Q: A methionine stands out from a loop of this target, a Pseudomonadota oxidoreductase probably involved in sulfite reduction.

The target's sequence is: MSKLIKDGAIVDDTWTLLAKPEADAISAEVPAGQVIVPLSVWNAQKDSLQARTDIGVWLDSDESAEQIGEDAKRFPVIAVNFPLFMDGRAFSSARLLRERYGFTGELRAIGNFIRDQLCYLRRCGVNAFAFANSETSLEEAVKSLNDFQEYYQASVDQPLPLFRRRA

The starting minibinder's sequence is: NEYEFALYIYEDMIDGFQWKIDKYSAMLERGEGDEREVREELSRAKYLKSLSRAQYMLTMYKYENQ

Co-folded model of the target and the binder:
């Protein structure tokens, strides 16, 4: 059973992450159970998948949150992928999902992000972290989140900026 | 707009890693913590600050030339 960090705690991961299809997306097999599908598969198979309540979607770094748009609210999980840990596009996607599209479900970082980024991802609205590298110490990652809480209290004593108050 | 938010995040990362550099440098001067681990964290913070600055500069270039 895989584990991830969600809301500051190490928990079991009950979701299956579906890879991008090598063939066209309409032919991709979507198994039963809690599955996070690529955006292309969601778009191609939406008519059948929208009846399920156990489907999440993931965005690659070159896929815009705007392509999910108002559908964001229907997903229990949306994931944003880091092909490389310094790829800044996932930060913007996470923010848009929360602020523009009002997503309140689990916003999950996947791929090659690193423990040092967790606090910045959390500021963008990410509340779940599924590291691609199975050797990543989740205990050290949780500790990294807690260490940066001290930084914010000592260095940045401001409430969140106006953009956090989006309607 | 996409660039503006990325620049904001990279700037925050630069500042945060500098705070870590200052913290771990002071720990080494005071002999606090496990020296090997503190040196490793300091080196990591310096490296990540350098990468964050590079990404900031690249993103600023793209923003100014869009």
């Amino acid at each position: 059973m895989s584990k991830l960090i969600k809301d500051g705690a190490i928990v079991d991961d009950t979701w299956t992450l579906l890879a991008k299809p090598e063939a066209d997306a309409i032919s991709a097999e979507v198994p039963a159970g809690q599955v996070i599908v690529p955006l292309s598969v969601w778009n191609a198979q939406k008519d059948s998948l929208q009846a399920r309540t156990d489907i999440g979607v993931w965005l690659d770094s070159d896929e815009s949150a705007e392509q999910i748009g108002e559908d964001a609210k229907r997903f229990p999980v949306i994931a944003v992928n880091f092909p490389l840990f310094m790829d800044g596009r996932a930060f913007s996607s996470a923010r848009l999902l929360r602020e523009r599209y009002g997503f309140t479900g689990e916003l999950r970082a996947i791929g090659n992000f690193i423990r040092d980024q967790l606090c910045y991802l959390r500021r963008c609205g990410v509340n779940a972290f599924a590291f691609a590298n199975s050797e990543t110490s989740l205990e050290e990652a949780v500790k990294s989140l807690n260490d940066f809480q001290e930084y914010y209290q000592a260095s940045v004593d401001q409430p969140l900026p106006l953009f956090r108050r989006r309607a | 707009n996409e660039y503006e938010f990325a620049l904001y995040i990279y700037e925050d990362m630069i500042d945060g890693f500098q705070w870590k550099i200052d913290k771990y440098s002071a720990m080494l001067e005071r002999g606090e913590g496990d020296e090997r681990e503190v040196r490793e964290e300091l080196s990591r913070a310096k490296y990540l600050k350098s990468l964050s600055r590079a990404q900031y500069m690249l993103t600023m270039y793209k923003y100014e030339n869009q």

How do they meet?

A: Every structure and outcome here is computed, and none is measured. The binder's residues run to 66, so higher numbers belong to the target. Binder Y10, M13 and Q55 surround that methionine, M86. Helix 1 also lays F5 and I9 against target F91 and C124, while helix 2 brings R44 and L48 to D116. Each design is made from the best so far, the parent.

Q: What comes of E2R+I9W+D15A?

A: The model finds it less likely to bind. R2 hydrogen-bonds to the backbone of target R89 but brings positive charges together. W9 keeps F91 and trades C124 for Y120, while position 15 only grazes Y151 either way. Repulsion or bulk could be responsible, but no swap is isolated.

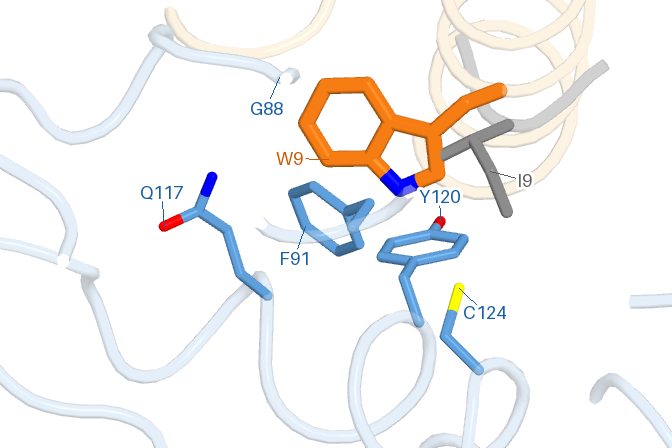
Binder swap I9W, with the old side chain gray, the new one orange, and target residues including F91, Y120 and C124 blue. The close-ups each come from a single predicted structure, whose polar contacts are dashed; the text counts only contacts that most of the models share.

Q: And E2T, in the binder's opening loop?

A: The predicted chance of binding is about the same. Threonine rests against target S92, where glutamate only brushed R89 and S92, but the parent stays.

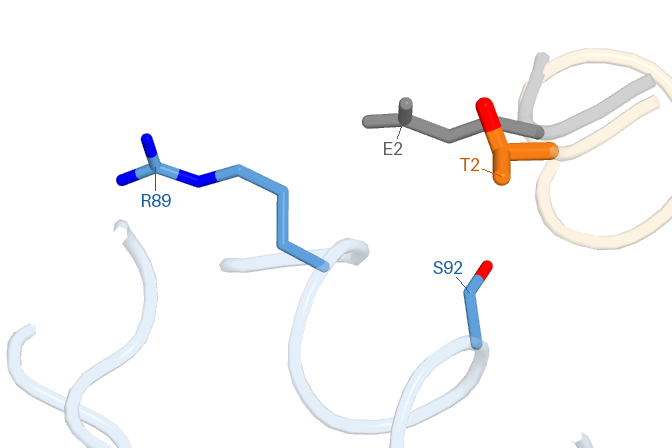
E2T beside target R89 and S92.

Q: What about M13V in helix 1?

A: That is less likely to bind, by the model. Methionine spans target M86 and Y120, whereas valine keeps only Y120, probably for lack of reach. Binder D12 also loses its salt bridge to R123, and new polar contacts elsewhere apparently do not compensate.

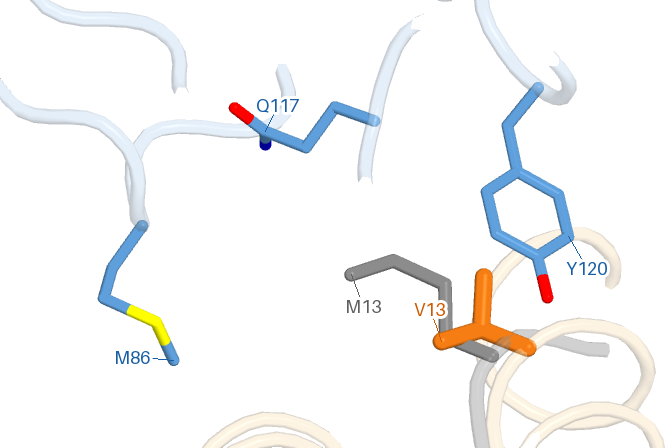
M13V with target M86, Q117 and Y120.

Q: How does F5S+D12S+R44E fare?

A: Binding becomes far less likely, and the model cannot place the binder reliably. In the parent, F5 lies against target F91, S92, R95 and C124, D12 pairs with R123, and R44 pairs with D116. Removing the ring or either charge pair could matter, but their shares cannot be separated.

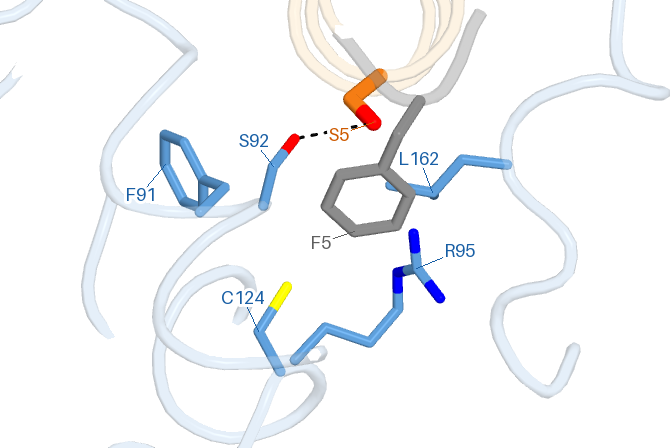
F5S with target F91, S92, R95 and C124.

Q: What does E2P do?

A: It makes binding more likely in the model, and this design becomes the parent. Where glutamate hardly met the target, proline sits against R89 and its backbone hydrogen-bonds to S92. Binder Y3 also settles onto R89, and A6 and Y10 onto G88. Proline's rigidity may help seat the start of helix 1.

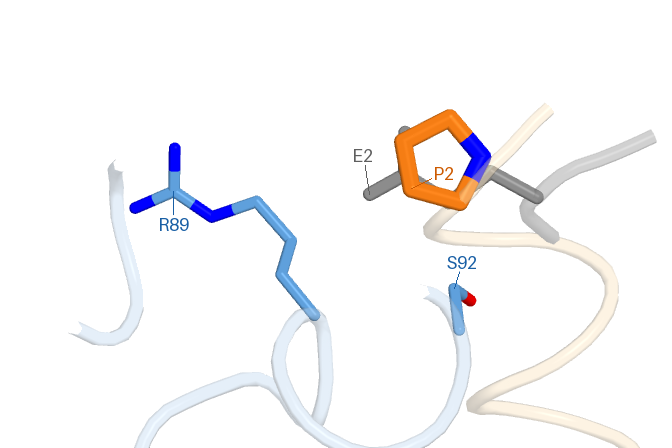
E2P beside target R89 and S92.

Q: And Y10K, in helix 1?

A: By the model, it is far less likely to bind. Tyrosine covers target G88 and F91 and hydrogen-bonds to the G88 backbone. Lysine bonds to the M86 backbone instead, but its flexible, charged chain seems a poor substitute for the ring's packing.

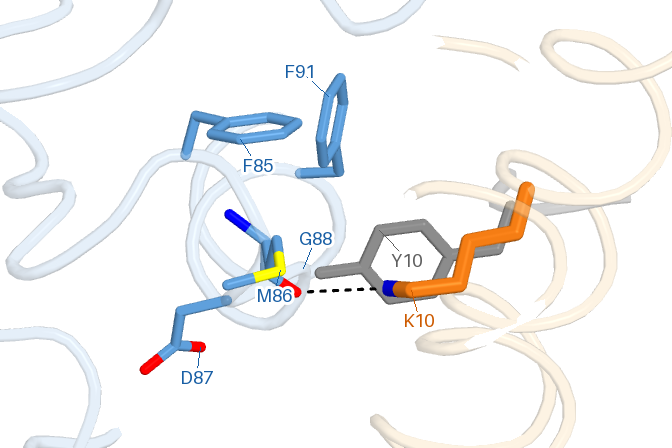
Y10K with target M86, G88 and F91.

Q: How does Y10L compare with the parent?

A: It is predicted to be less likely to bind. Leucine merely skims target M86, giving up tyrosine's contacts with G88 and F91, and binder D12 loses its bridge to R123. Together with lysine, this suggests that neither a hydrogen bond nor hydrophobicity alone replaces tyrosine.

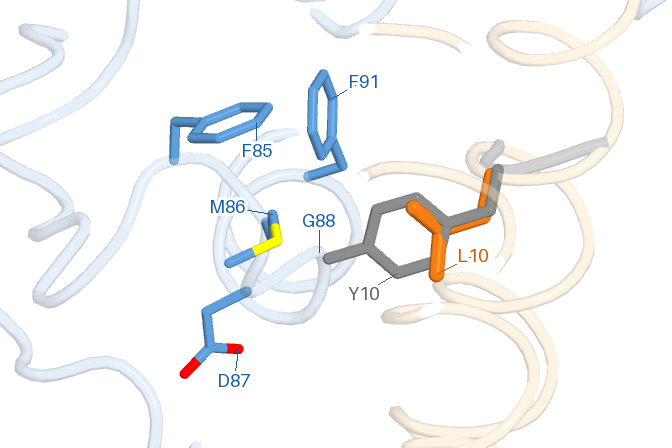
Y10L with target M86, G88 and F91.

Q: What happens with K62M, late in helix 2?

A: The model rates it far more likely to bind, so it joins E2P in the parent. Lysine formed a salt bridge with target D87, while methionine has no lasting contact. Elsewhere, binder Y3 gains a hydrogen bond to R89 and L58 meets M86, but other contacts disappear. These changes do not readily explain so large a gain.

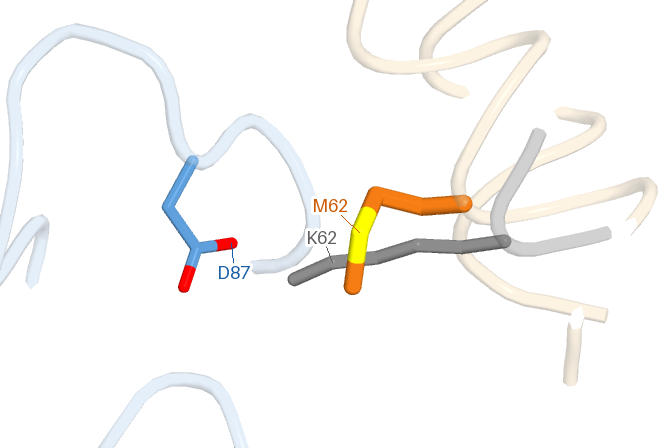
K62M with target D87.

Q: What of D12M+L42Y+Q55M?

A: It comes out far less likely to bind in the prediction. M12 touches target Y120 and R123 but lacks aspartate's hydrogen bond to Y152. M55 keeps M86 but loses glutamine's bond to the F85 backbone, and position 42 stays off the interface. The binder shifts, taking P2 and Y3 off R89. The lost hydrogen bonds are plausible causes, though neither is isolated.

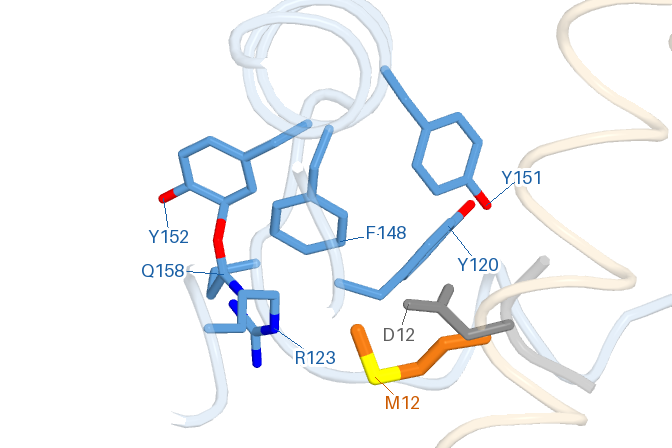
D12M with target Y120, R123 and Y152.

Q: And G16L, in the middle of helix 1?

A: Modelled binding is far less likely. Glycine lies just within reach of target Y120, F148 and Y151. Leucine presses on Y120 and Y151, and the binder moves, parting I9 from C124 and Y10 from F91. There seems to be too little room for a large side chain.

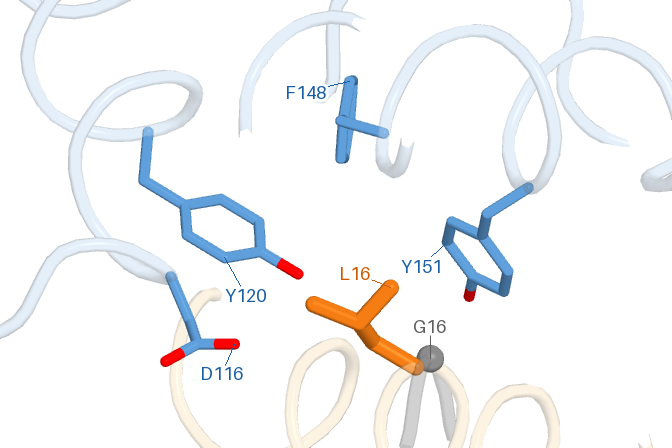
G16L among target Y120, F148 and Y151.

Q: What does D12N give?

A: A design far less likely to bind, according to the model. Asparagine stays against target Y120 but hydrogen-bonds to R123 in place of Y152. The binder shifts, and its P2 and Y3 leave R89. Despite the similar shape, the altered hydrogen bonding may favor a different seating.

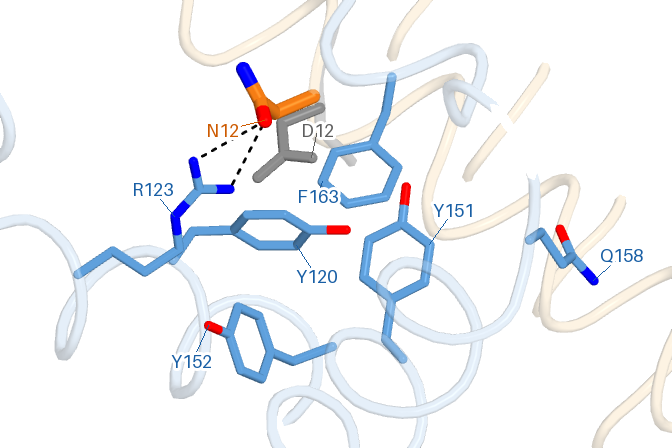
D12N with target Y120, R123 and Y152.

Q: How about L48K in helix 2?

A: The model makes it far less likely to bind and finds no dependable arrangement for the complex. Leucine rests against target D116. Lysine might seem a natural partner for that acid, but I114 and the positive R115 adjoin it, so the spot may need nonpolar packing.

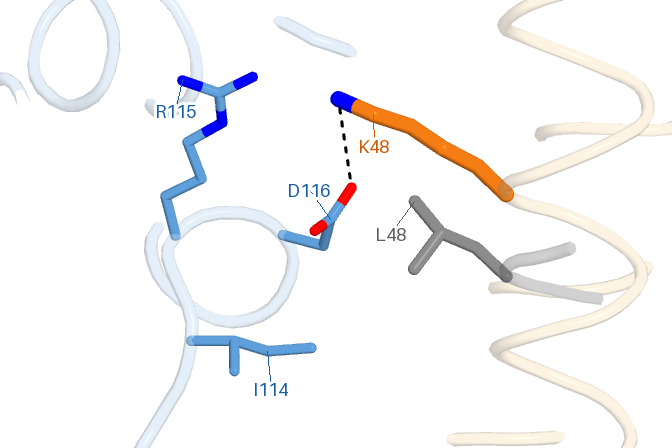
L48K with target I114, R115 and D116.

Q: And E40R, on the same helix?

A: Binding is about as likely as before, by the model, and the parent stands. Neither side chain holds a contact with the target, which probably explains why reversing the charge matters so little.

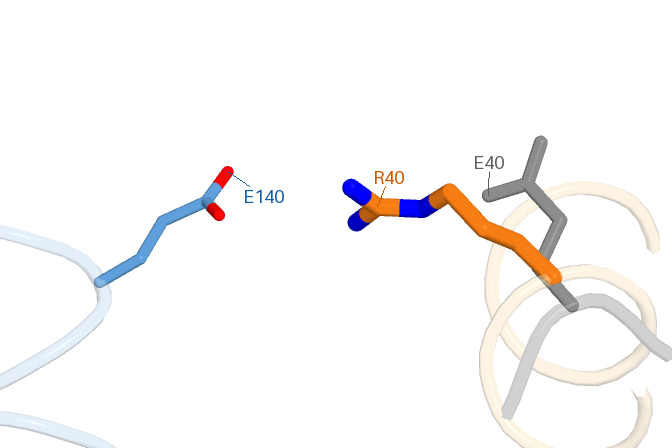
E40R with target E140.

Q: Where does I9T+D12T+L48M land?

A: About level with the parent in predicted likelihood of binding, so it is not kept. T9 retains target F91 but loses C124. T12 keeps Y120 and exchanges the Y152 hydrogen bond for contact with F148. M48 adds I114 to D116, and the binder shifts. Gains may offset losses, and in this company position 12 can do without a charge.

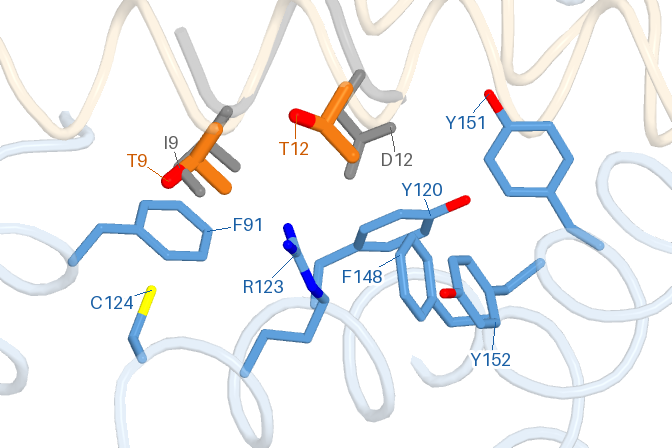
D12T and I9T with target F91, Y120, C124 and F148.

Q: What about F5I, early in helix 1?

A: The model sees binding as neither more nor less likely, and F5 stays. Isoleucine keeps target F91, S92 and R95, though not C124. A branched hydrophobic side chain seems able to do most of the ring's work.

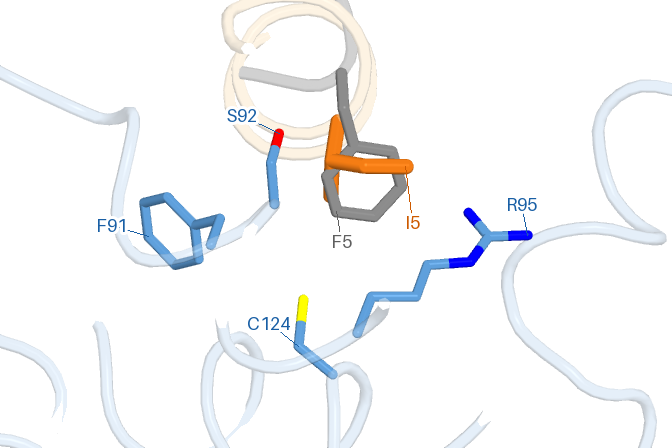
F5I with target F91, S92, R95 and C124.

Q: What follows from A6P+E40R+L58Y?

A: This design is more likely to bind, by the model, and becomes the parent. P6 sits on target G88 as alanine did, Y58 takes over leucine's contact with M86, and R40 has no stable partner. Binder P2 regains its backbone bond to S92, I9 reaches F163 and W19 reaches F148, while Y10 loses its bond to G88. Proline is often tolerated in a helix's first turn, and tyrosine offers methionine a broad face, but no single swap can take the credit.

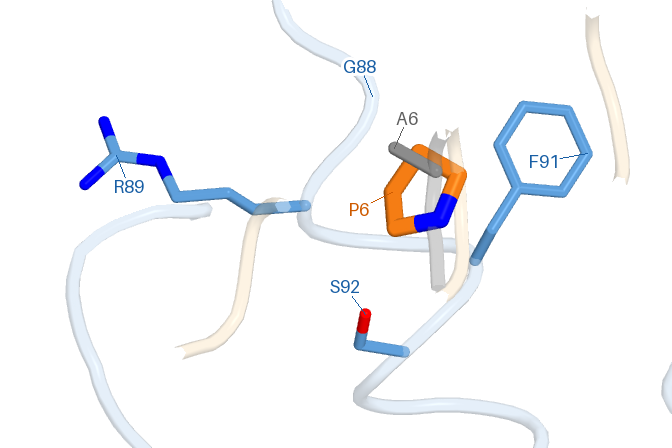
A6P with target G88, R89, F91 and S92.

Q: And D12E?

A: The computed likelihood of binding is essentially unchanged, so D12 stays. Glutamate preserves the contact with target Y120 and the hydrogen bond to Y152, while its salt bridge goes to R164 instead of R123. That looks like an even exchange.

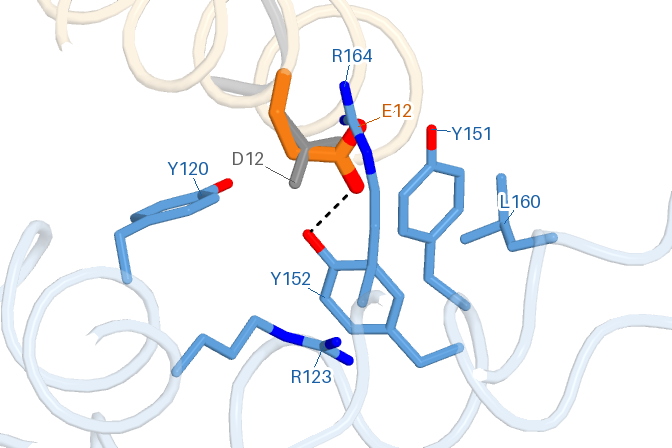
D12E with target Y120, R123, Y152 and R164.

Q: Which design is best overall?

A: The one carrying E2P+A6P+E40R+L58Y+K62M, which the model places confidently and finds far more likely to bind than the start.

Its sequence is: NPYEFPLYIYEDMIDGFQWKIDKYSAMLERGEGDEREVRRELSRAKYLKSLSRAQYMYTMYMYENQ

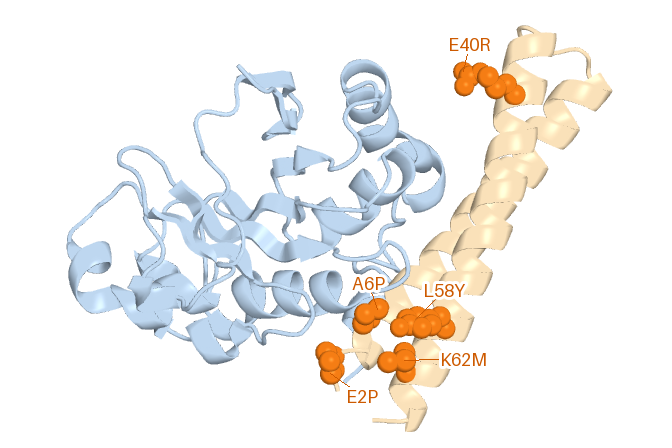
The whole final complex, with the target pale blue, the binder pale orange and the side chains that differ from the start as orange spheres.

Q: What does this target want from a binder?

A: The predictions favor a largely hydrophobic face on helix 1. That means phenylalanine or isoleucine at 5, with I9 and Y10, against target F91, methionine's reach at 13 by Y120, and tiny glycine at 16. Proline suits position 2 beside R89 and S92. At 12 they favor an acid that can hydrogen-bond to Y152, although threonine passes alongside other swaps. Binder F17, W19 and K20 cover the region around target F148, but are never varied.

On helix 2, they favor a nonpolar residue at 48 and methionine over lysine at 62. The best design also pairs R44 with target D116 and sets Q55 and Y58 against M86, though those positions change only in combinations. The predictions argue against lysine at 10 or 48, leucine at 10 or 16, valine at 13 and asparagine at 12.